Researcher: The target is an XRE family transcriptional regulator from Bacteroidales.

Target sequence: MKFCDYIRQHRESLGLAQKELAEVLSVDVPMYSRYERGQRPLKEEHIPILASKLKVDCGELRKMWIADKVLSVVNEEEDASDILNIVAENINDGKKSDYGN

Starting nanobody, numbered sequentially along the chain: EVQLAESGGGLVEPGGSLRLSCAASGRTSSIFIMGWGRQAPGKQRELVATISRRGTANYVDSVKGRFTISRDNAKNTVYLQMNSLKPEDTAVYYCNAIYLSSSFSFVLSWGQGTQVTVSS

Predicted structure:
Amino acid sequence: MKFCDYIRQHRESLGLAQKELAEVLSVDVPMYSRYERGQRPLKEEHIPILASKLKVDCGELRKMWIADKVLSVVNEEEDASDILNIVAENINDGKKSDYGN
Amino acid sequence: EVQLAESGGGLVEPGGSLRLSCAASGRTSSIFIMGWGRQAPGKQRELVATISRRGTANYVDSVKGRFTISRDNAKNTVYLQMNSLKPEDTAVYYCNAIYLSSSFSFVLSWGQGTQVTVSS
């Protein structure tokens, strides 16, 4: 499943309506529905608010959100694994960031 | 991929305690969040608690202060300590994990479940 599918399933597991998430994100329900259906990408500022409302760790939710974005860029590439290995090698050779999880 | 095995369920009187365990195996390094859900007869499965890799716990309001989720990273095991149990806590309890599969998609895995029954 995609990140948006996880958000939907997790909201449903809490018995929350889409309206409740739309309210905390300050968007209307049709717009929130687009986020959950993957028709519009969630923004970085949405992630902490969603994590709080959905009772999940913000750092891990942010990692999942970023991983989904990376995978959608490389998903159709024949060389996806090679590309990701090159990126990972360069990150490991550089300095480690302790910037938010 | 990731396999989950729960244990520790049983019959207990109101006010009693139980400790559930969930052992994870397989692609455990790819897990983002583990947690517990429960399903009472005739109801939808609902979230109970989540825990991050670093041990950050979150709880639904109905169990806050009574349940504690914890983890032992060396054993890839998550625990749910349930205190002050009430009849409304009666349910099948399921461990879960959200992880990245070897085919580059998110997978939400659930265990087989363990029965918790709270009655006199």
């Amino acid at each position: 499943m995609k990140f948006c599918d996880y958000i939907r399933q997790h909201r449903e597991s809490l018995g929350l309506a889409q309206k409740e998430l739309a309210e905390v994100l300050s968007v209307d329900v049709p717009m929130y529905s687009r986020y959950e259906r993957g028709q519009r990408p969630l923004k970085e500022e949405h992630i902490p608010i969603l994590a709080s409302k959905l009772k999940v760790d913000c750092g891990e939710l942010r990692k999942m959100w970023i991983a989904d974005k990376v995978l959608s860029v490389v998903n159709e590439e024949e060389d996806a694994s090679d590309i990701l290995n090159i990126v990972a090698e360069n990150i490991n050779d550089g300095k480690k960031s302790d910037y938010g999880n | 991929e990731v396999q989950l095995a729960e244990s520790g369920g049983g019959l207990v009187e109101p006010g009693g305690s139980l400790r559930l365990s969930c052992a994870a195996s397989g692609r455990t390094s790819s897990i983002f969040i583990m947690g517990w859900g429960r399903q009472a007869p005739g109801k939808q499965r609902e979230l109970v608690a989540t825990i991050s890799r670093r041990g950050t716990a979150n709880y639904v309001d109905s169990v806050k202060g009574r349940f504690t989720i914890s983890r032992d990273n060396a054993k890839n095991t998550v625990y749910l300590q349930m205190n002050s149990l009430k009849p409304e806590d009666t349910a099948v309890y399921y461990c879960n994990a959200i992880y990245l599969s070897s085919s580059f998609s998110f997978v939400l895995s659930w265990g087989q479940g363990t029965q918790v029954t709270v009655s006199s």

Modeller: All structures and outcomes here come from computational prediction, not from an assay.

Researcher: What happens with I98P and F104L in CDR3?

Modeller: The candidate ranks far worse. In the starting design, I98 rests against the target's Y6 and M64, and F104 against its L71. The model cannot place the mutant reliably. Proline may distort the loop and leucine offers less surface, but their effects cannot be separated here.

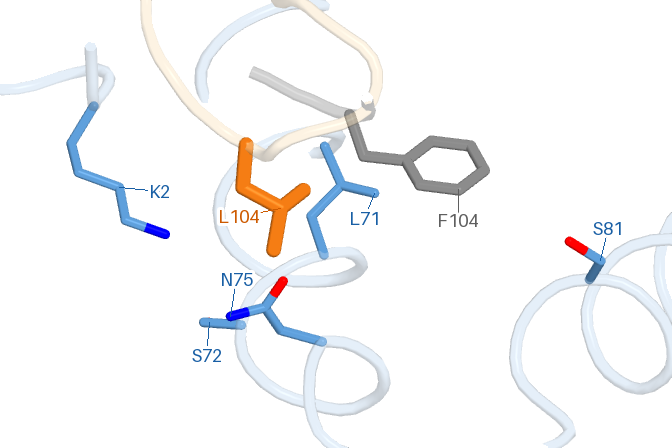
F104L is overlaid on the parent's pose near target L71, N75 and S81, with the old side chain gray, the new one orange and target residues blue. Each close-up shows one of several predicted models, with close polar atoms joined by dashes; the description keeps to bonds found in a majority of the models.

Researcher: And F32S in CDR1 with T56V in CDR2?

Modeller: That pair is expected to hurt badly. F32 lies against the target's K63 and M64, whereas serine hydrogen-bonds to its E60. Valine still touches target D57 but loses threonine's hydrogen bond, and binder S52 makes one instead. Binder F106 also slips off target K2 and F3. Polar contacts may be poor compensation for the lost packing.

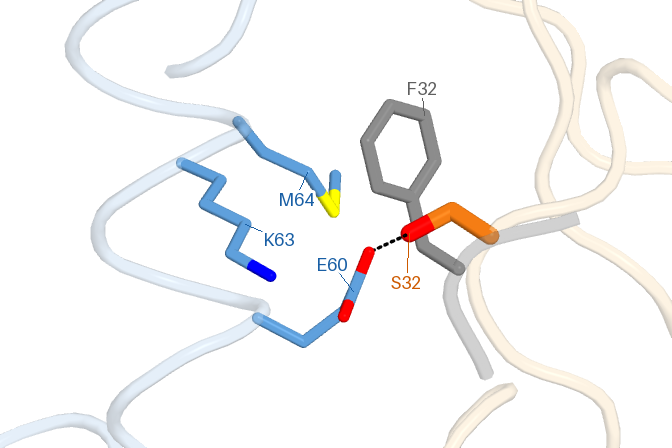
F32S is shown with target E60, K63 and M64.

Researcher: What about N58F in CDR2?

Modeller: It ranks better and becomes the parent sequence. Asparagine touches the target's K55 and V56, and the ring extends to D57 too, plausibly covering more nonpolar surface. Binder T56 no longer packs against D57, while binder K64 is no longer close to the like-charged K55.

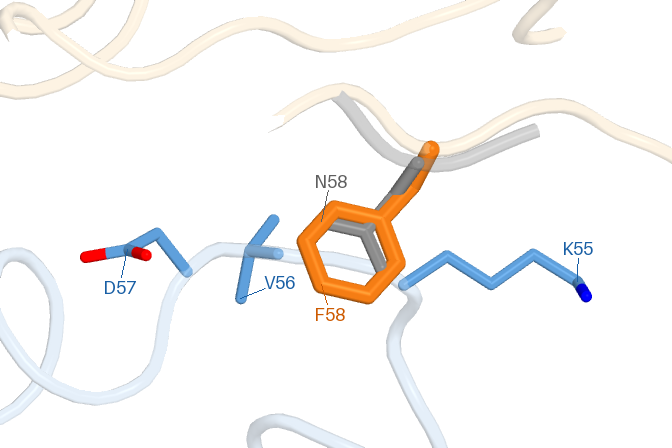
N58F is shown with target K55, V56 and D57.

Researcher: How does F106L in CDR3 fare?

Modeller: By the model, it is far less likely to bind. F106 nestles among the target's M1, K2, F3, M64 and D68, with a backbone-to-backbone hydrogen bond to M1. Leucine yields no dependable placement, suggesting that this site needs the ring's size or flat shape as well as its hydrophobicity.

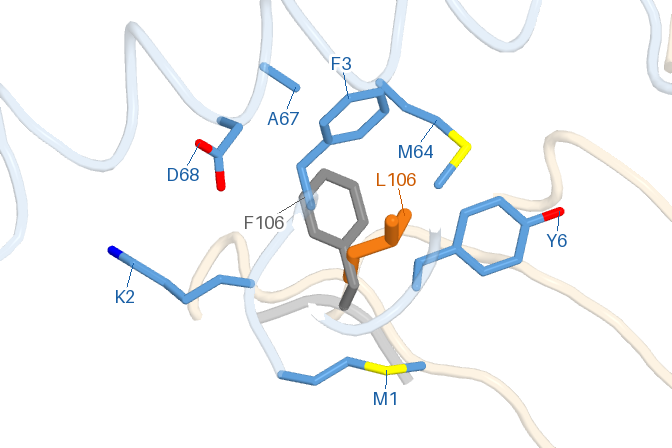
F106L is overlaid on the parent's pose among target M1, K2, F3, M64 and D68.

Researcher: And L108A, further along that loop?

Modeller: This ranks worse. Leucine leans on the target's M1, which alanine scarcely reaches. Binder T56 regains its packing with target D57, but that apparently does not make up for the lost hydrophobic contact.

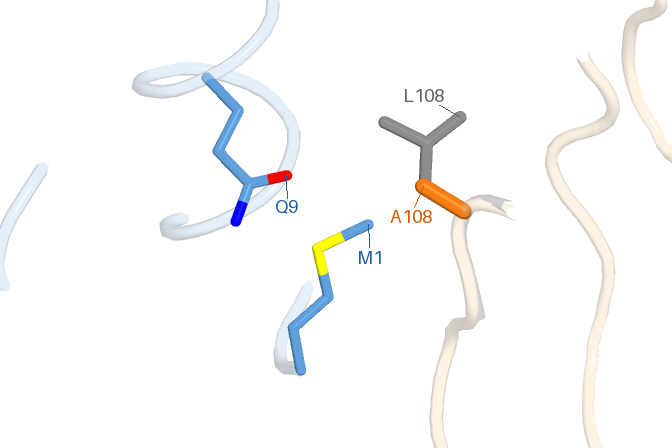
L108A is shown with target M1 and Q9.

Researcher: What do F58V and Y59F do in CDR2?

Modeller: Together they are expected to hurt a great deal. Valine keeps the target's K55 and V56 but falls short of D57, and position 59 only grazes K55 either way. Binder S52 and T56 gain packing on target E60 and D57 respectively, while framework L47 loses it on target S13. Removing the ring at 58 is a plausible cause, though not an isolated one.

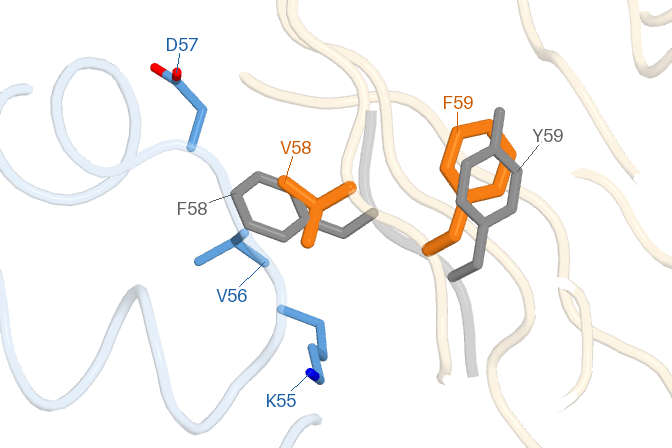
F58V and Y59F are shown with target K55, V56 and D57.

Researcher: Suppose we combine F32L, S52T, F58R and Y59E?

Modeller: The ranking is much worse. The model finds no convincing arrangement to replace F32's contacts with target K63 and M64, S52's with D57, or F58's with K55 through D57. Arginine at 58 could also be repelled by the target's K55, but no single mutation can be blamed.

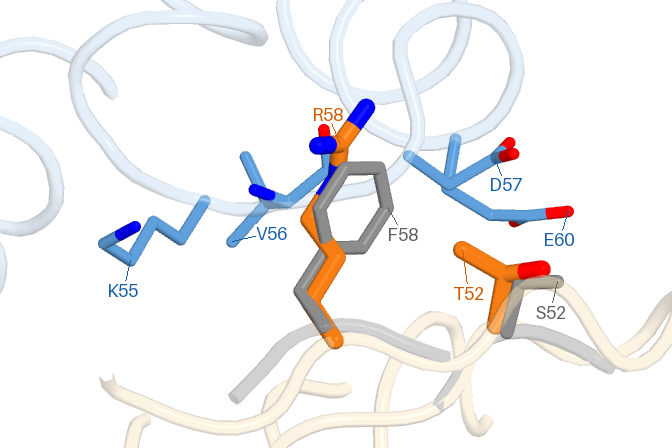
F58R and S52T are overlaid on the parent's pose near target K55, V56, D57 and E60.

Researcher: What about S52G with R53S in CDR2?

Modeller: The model rates this candidate more likely to bind, so both mutations join the parent sequence. Glycine gives up serine's packing on target D57, only brushing it and E60. Where R53 hardly met E60, serine hydrogen-bonds to it through both side chain and backbone. Binder T56 also gains a hydrogen bond to D57. Smaller residues may let the loop settle against these acidic groups.

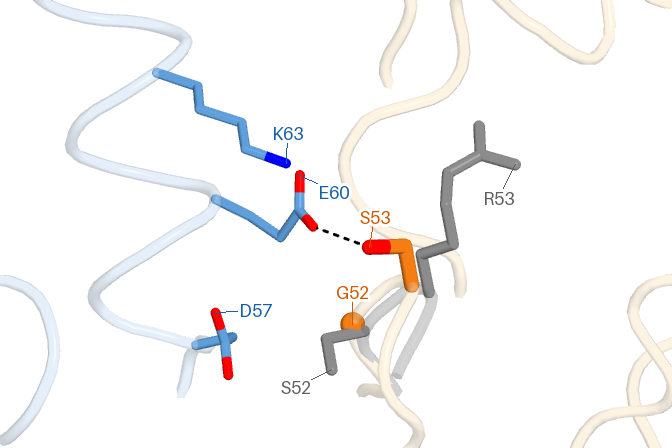
S52G and R53S are shown with target D57, E60 and K63.

Researcher: And F106G?

Modeller: It ranks far below the parent sequence. Glycine removes the side chain that sits among target M1, K2, F3, M64 and D68, and no reliable complex emerges. As with leucine, the inference is that the ring anchors CDR3.

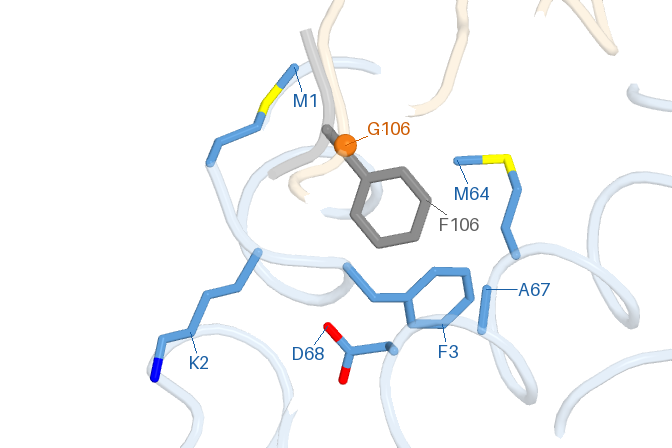
F106G is overlaid on the parent's pose near target M1, F3, M64 and D68.

Researcher: What does F32E do alone?

Modeller: It is expected to hurt severely. The ring against target K63 and M64 is gone, and the model cannot dock the nanobody with confidence. Glutamate might pair with K63, but it probably covers methionine poorly and brings negative charge near the target's E60.

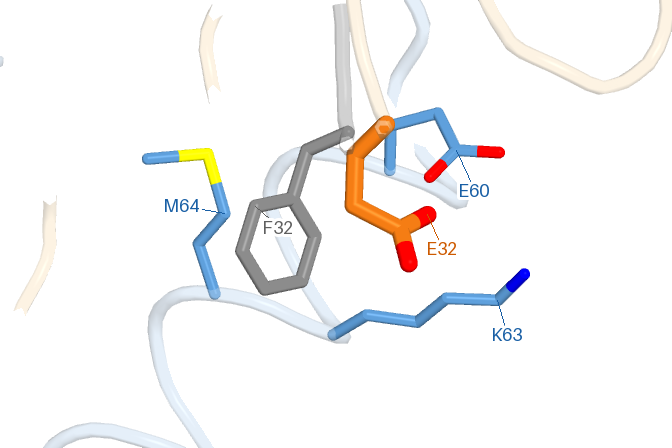
F32E is overlaid on the parent's pose beside target E60, K63 and M64.

Researcher: How about R54W, T56V, Y59D and F104W together?

Modeller: They are expected to help, and all enter the parent sequence. F104 packs against target L71, S81 and L84; tryptophan keeps both leucines and hydrogen-bonds to S81. R54 has no consistent partner, and W54 just skims target E60 and K63. Binder V56 trades threonine's hydrogen bond for packing on target D57, and position 59 still only grazes target K55. Binder S53 loses its backbone bond to E60, and binder L100 leaves L71. Tryptophan's broad ring and polar NH seem suited to the site at 104, but the credit belongs to the whole set.

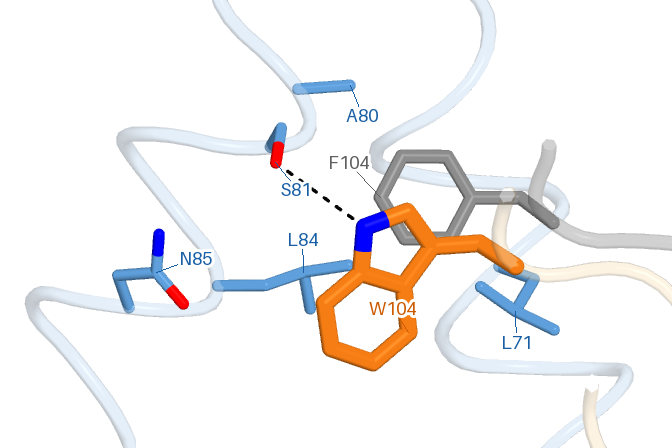
F104W is shown with target L71, S81 and L84.

Researcher: And F32W, I33L, S53M and V56R?

Modeller: This candidate is much less likely to bind, by the model. In the parent sequence, F32 meets target K63 and M64, I33 meets target V56 and E60, S53 bonds to E60, and binder V56 touches D57. The mutant's placement is too uncertain to read contacts from. Added bulk may crowd this region, and methionine cannot replace serine's hydroxyl.

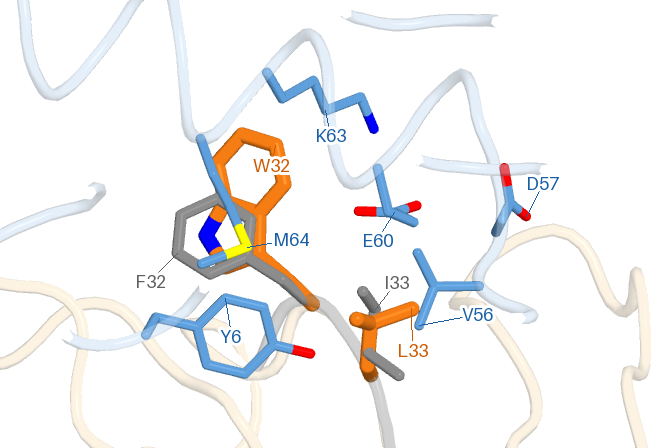
F32W and I33L are overlaid on the parent's pose near target V56, E60, K63 and M64.

Researcher: What comes of S53R, W54S, I98P and W104L?

Modeller: They rank far worse. Arginine replaces serine's hydrogen bond with a salt bridge to target E60, but approaches the positive K63. S54 barely reaches target D57, and P98 retains isoleucine's partners, Y6 and M64. L104 touches target L71 and A80, losing L84 and the bond to S81. Framework D61 also loses a salt bridge to target K55. These losses may outweigh the new charge pair.

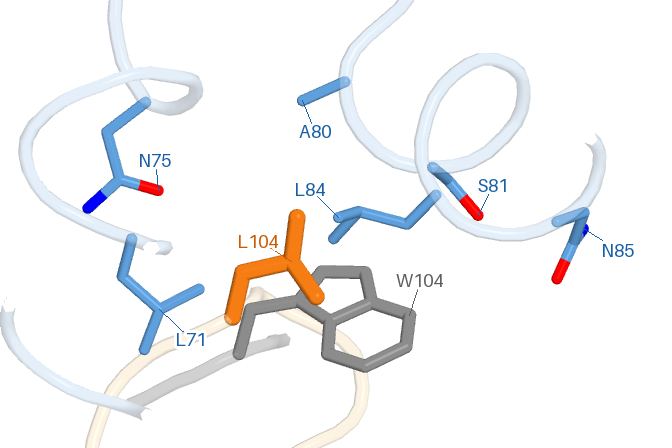
W104L is shown with target L71, A80, S81 and L84.

Researcher: And S53R with F58N, I98P and V107A?

Modeller: Expect this to hurt substantially. R53 again pairs with target E60 close to K63. N58 keeps target K55 and V56, P98 keeps Y6 and M64, and position 107 remains marginal to M1. Binder W104 gains target V74, but binder T50 stops packing on target V56 and the D61 salt bridge disappears. With so many partners preserved, the contacts only partly explain the drop.

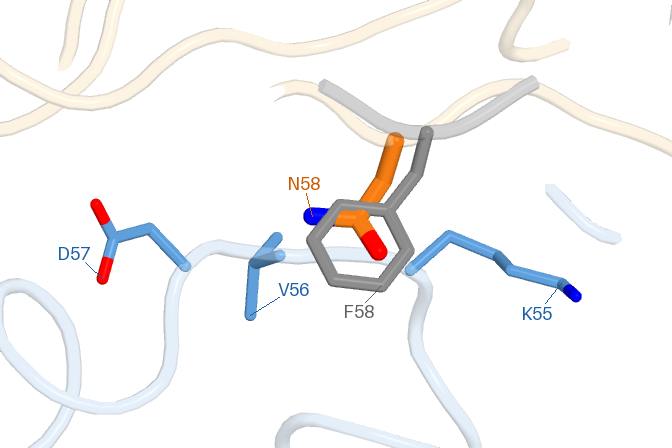
F58N is shown with target K55, V56 and D57.

Researcher: What about F32E paired with W104L?

Modeller: The model ranks it far lower. E32 forms a salt bridge with target K63, but gives up M64 and sits near the like-charged E60. L104 keeps target L71 and L84, exchanging the S81 bond for a backbone bond to N75. Binder S53 regains its backbone bond to E60, while binder T50 and F106 lose packing on target V56 and K2 respectively. F32E already fares badly alone, so leucine's share is unclear.

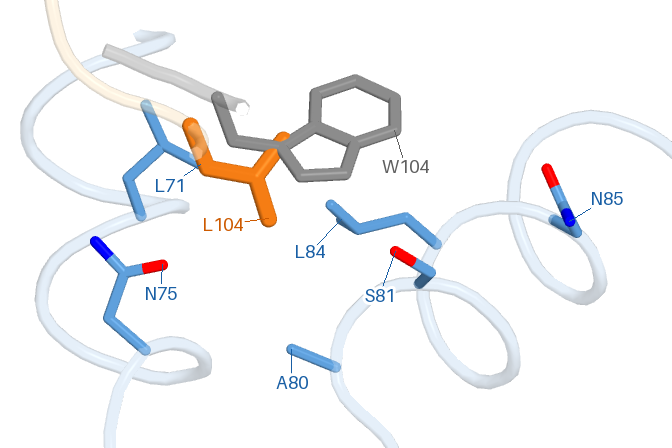
W104L is shown with target L71, N75, S81 and L84.

Researcher: And F58L?

Modeller: It ranks worse. Leucine touches target K55 and V56, just as phenylalanine does in this parent sequence, so the partners alone do not explain it. A flat ring may simply cover them better.

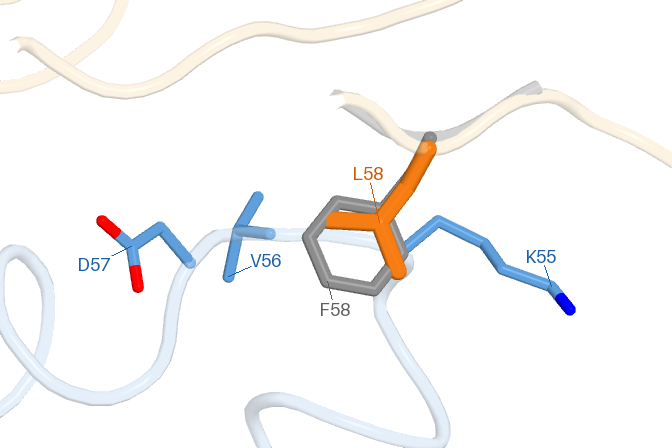
F58L is shown with target K55, V56 and D57.

Researcher: Which design is best overall?

Modeller: The one carrying S52G, R53S, R54W, T56V, N58F, Y59D and F104W. It ranks far better than the start, and its interface is predicted with confidence.

Final sequence: EVQLAESGGGLVEPGGSLRLSCAASGRTSSIFIMGWGRQAPGKQRELVATIGSWGVAFDVDSVKGRFTISRDNAKNTVYLQMNSLKPEDTAVYYCNAIYLSSSWSFVLSWGQGTQVTVSS

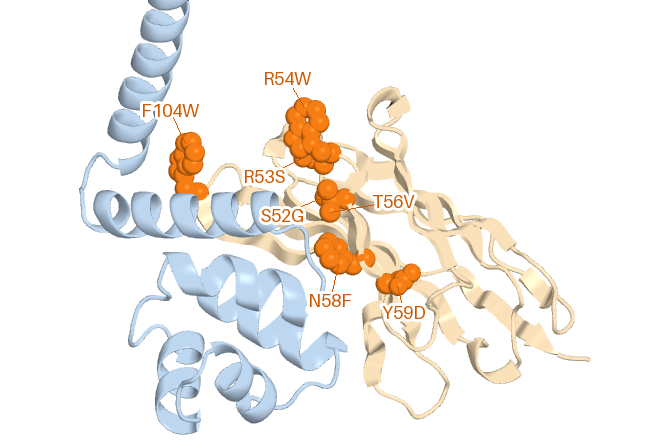
The whole final complex shows the target in pale blue and the binder in pale orange, with side chains that differ from the start as orange spheres.

Researcher: So what does this target want from a binder?

Modeller: The predictions favor phenylalanine at binder positions 106, between the target's N-terminus and M64; 32, against K63 and M64; and 58, over K55 and V56. Leucine at 108 also outranks alanine against target M1.

The best design adds tryptophan at 104 by target L71, S81 and L84, and a small G52 and S53 pair by target E60, though these are only judged in combination. It retains hydrophobic I33, L47 and I98 against the target's helices and adjoining loop, while binder T50 and D61 make polar contacts with target K55.

The predictions argue against shrinking those phenylalanines or putting an acid at 32. Proline at 98 and a return to arginine at 53 appear only in much poorer candidates, though never alone. In these models, a new salt bridge does not rescue a design that gives up aromatic packing.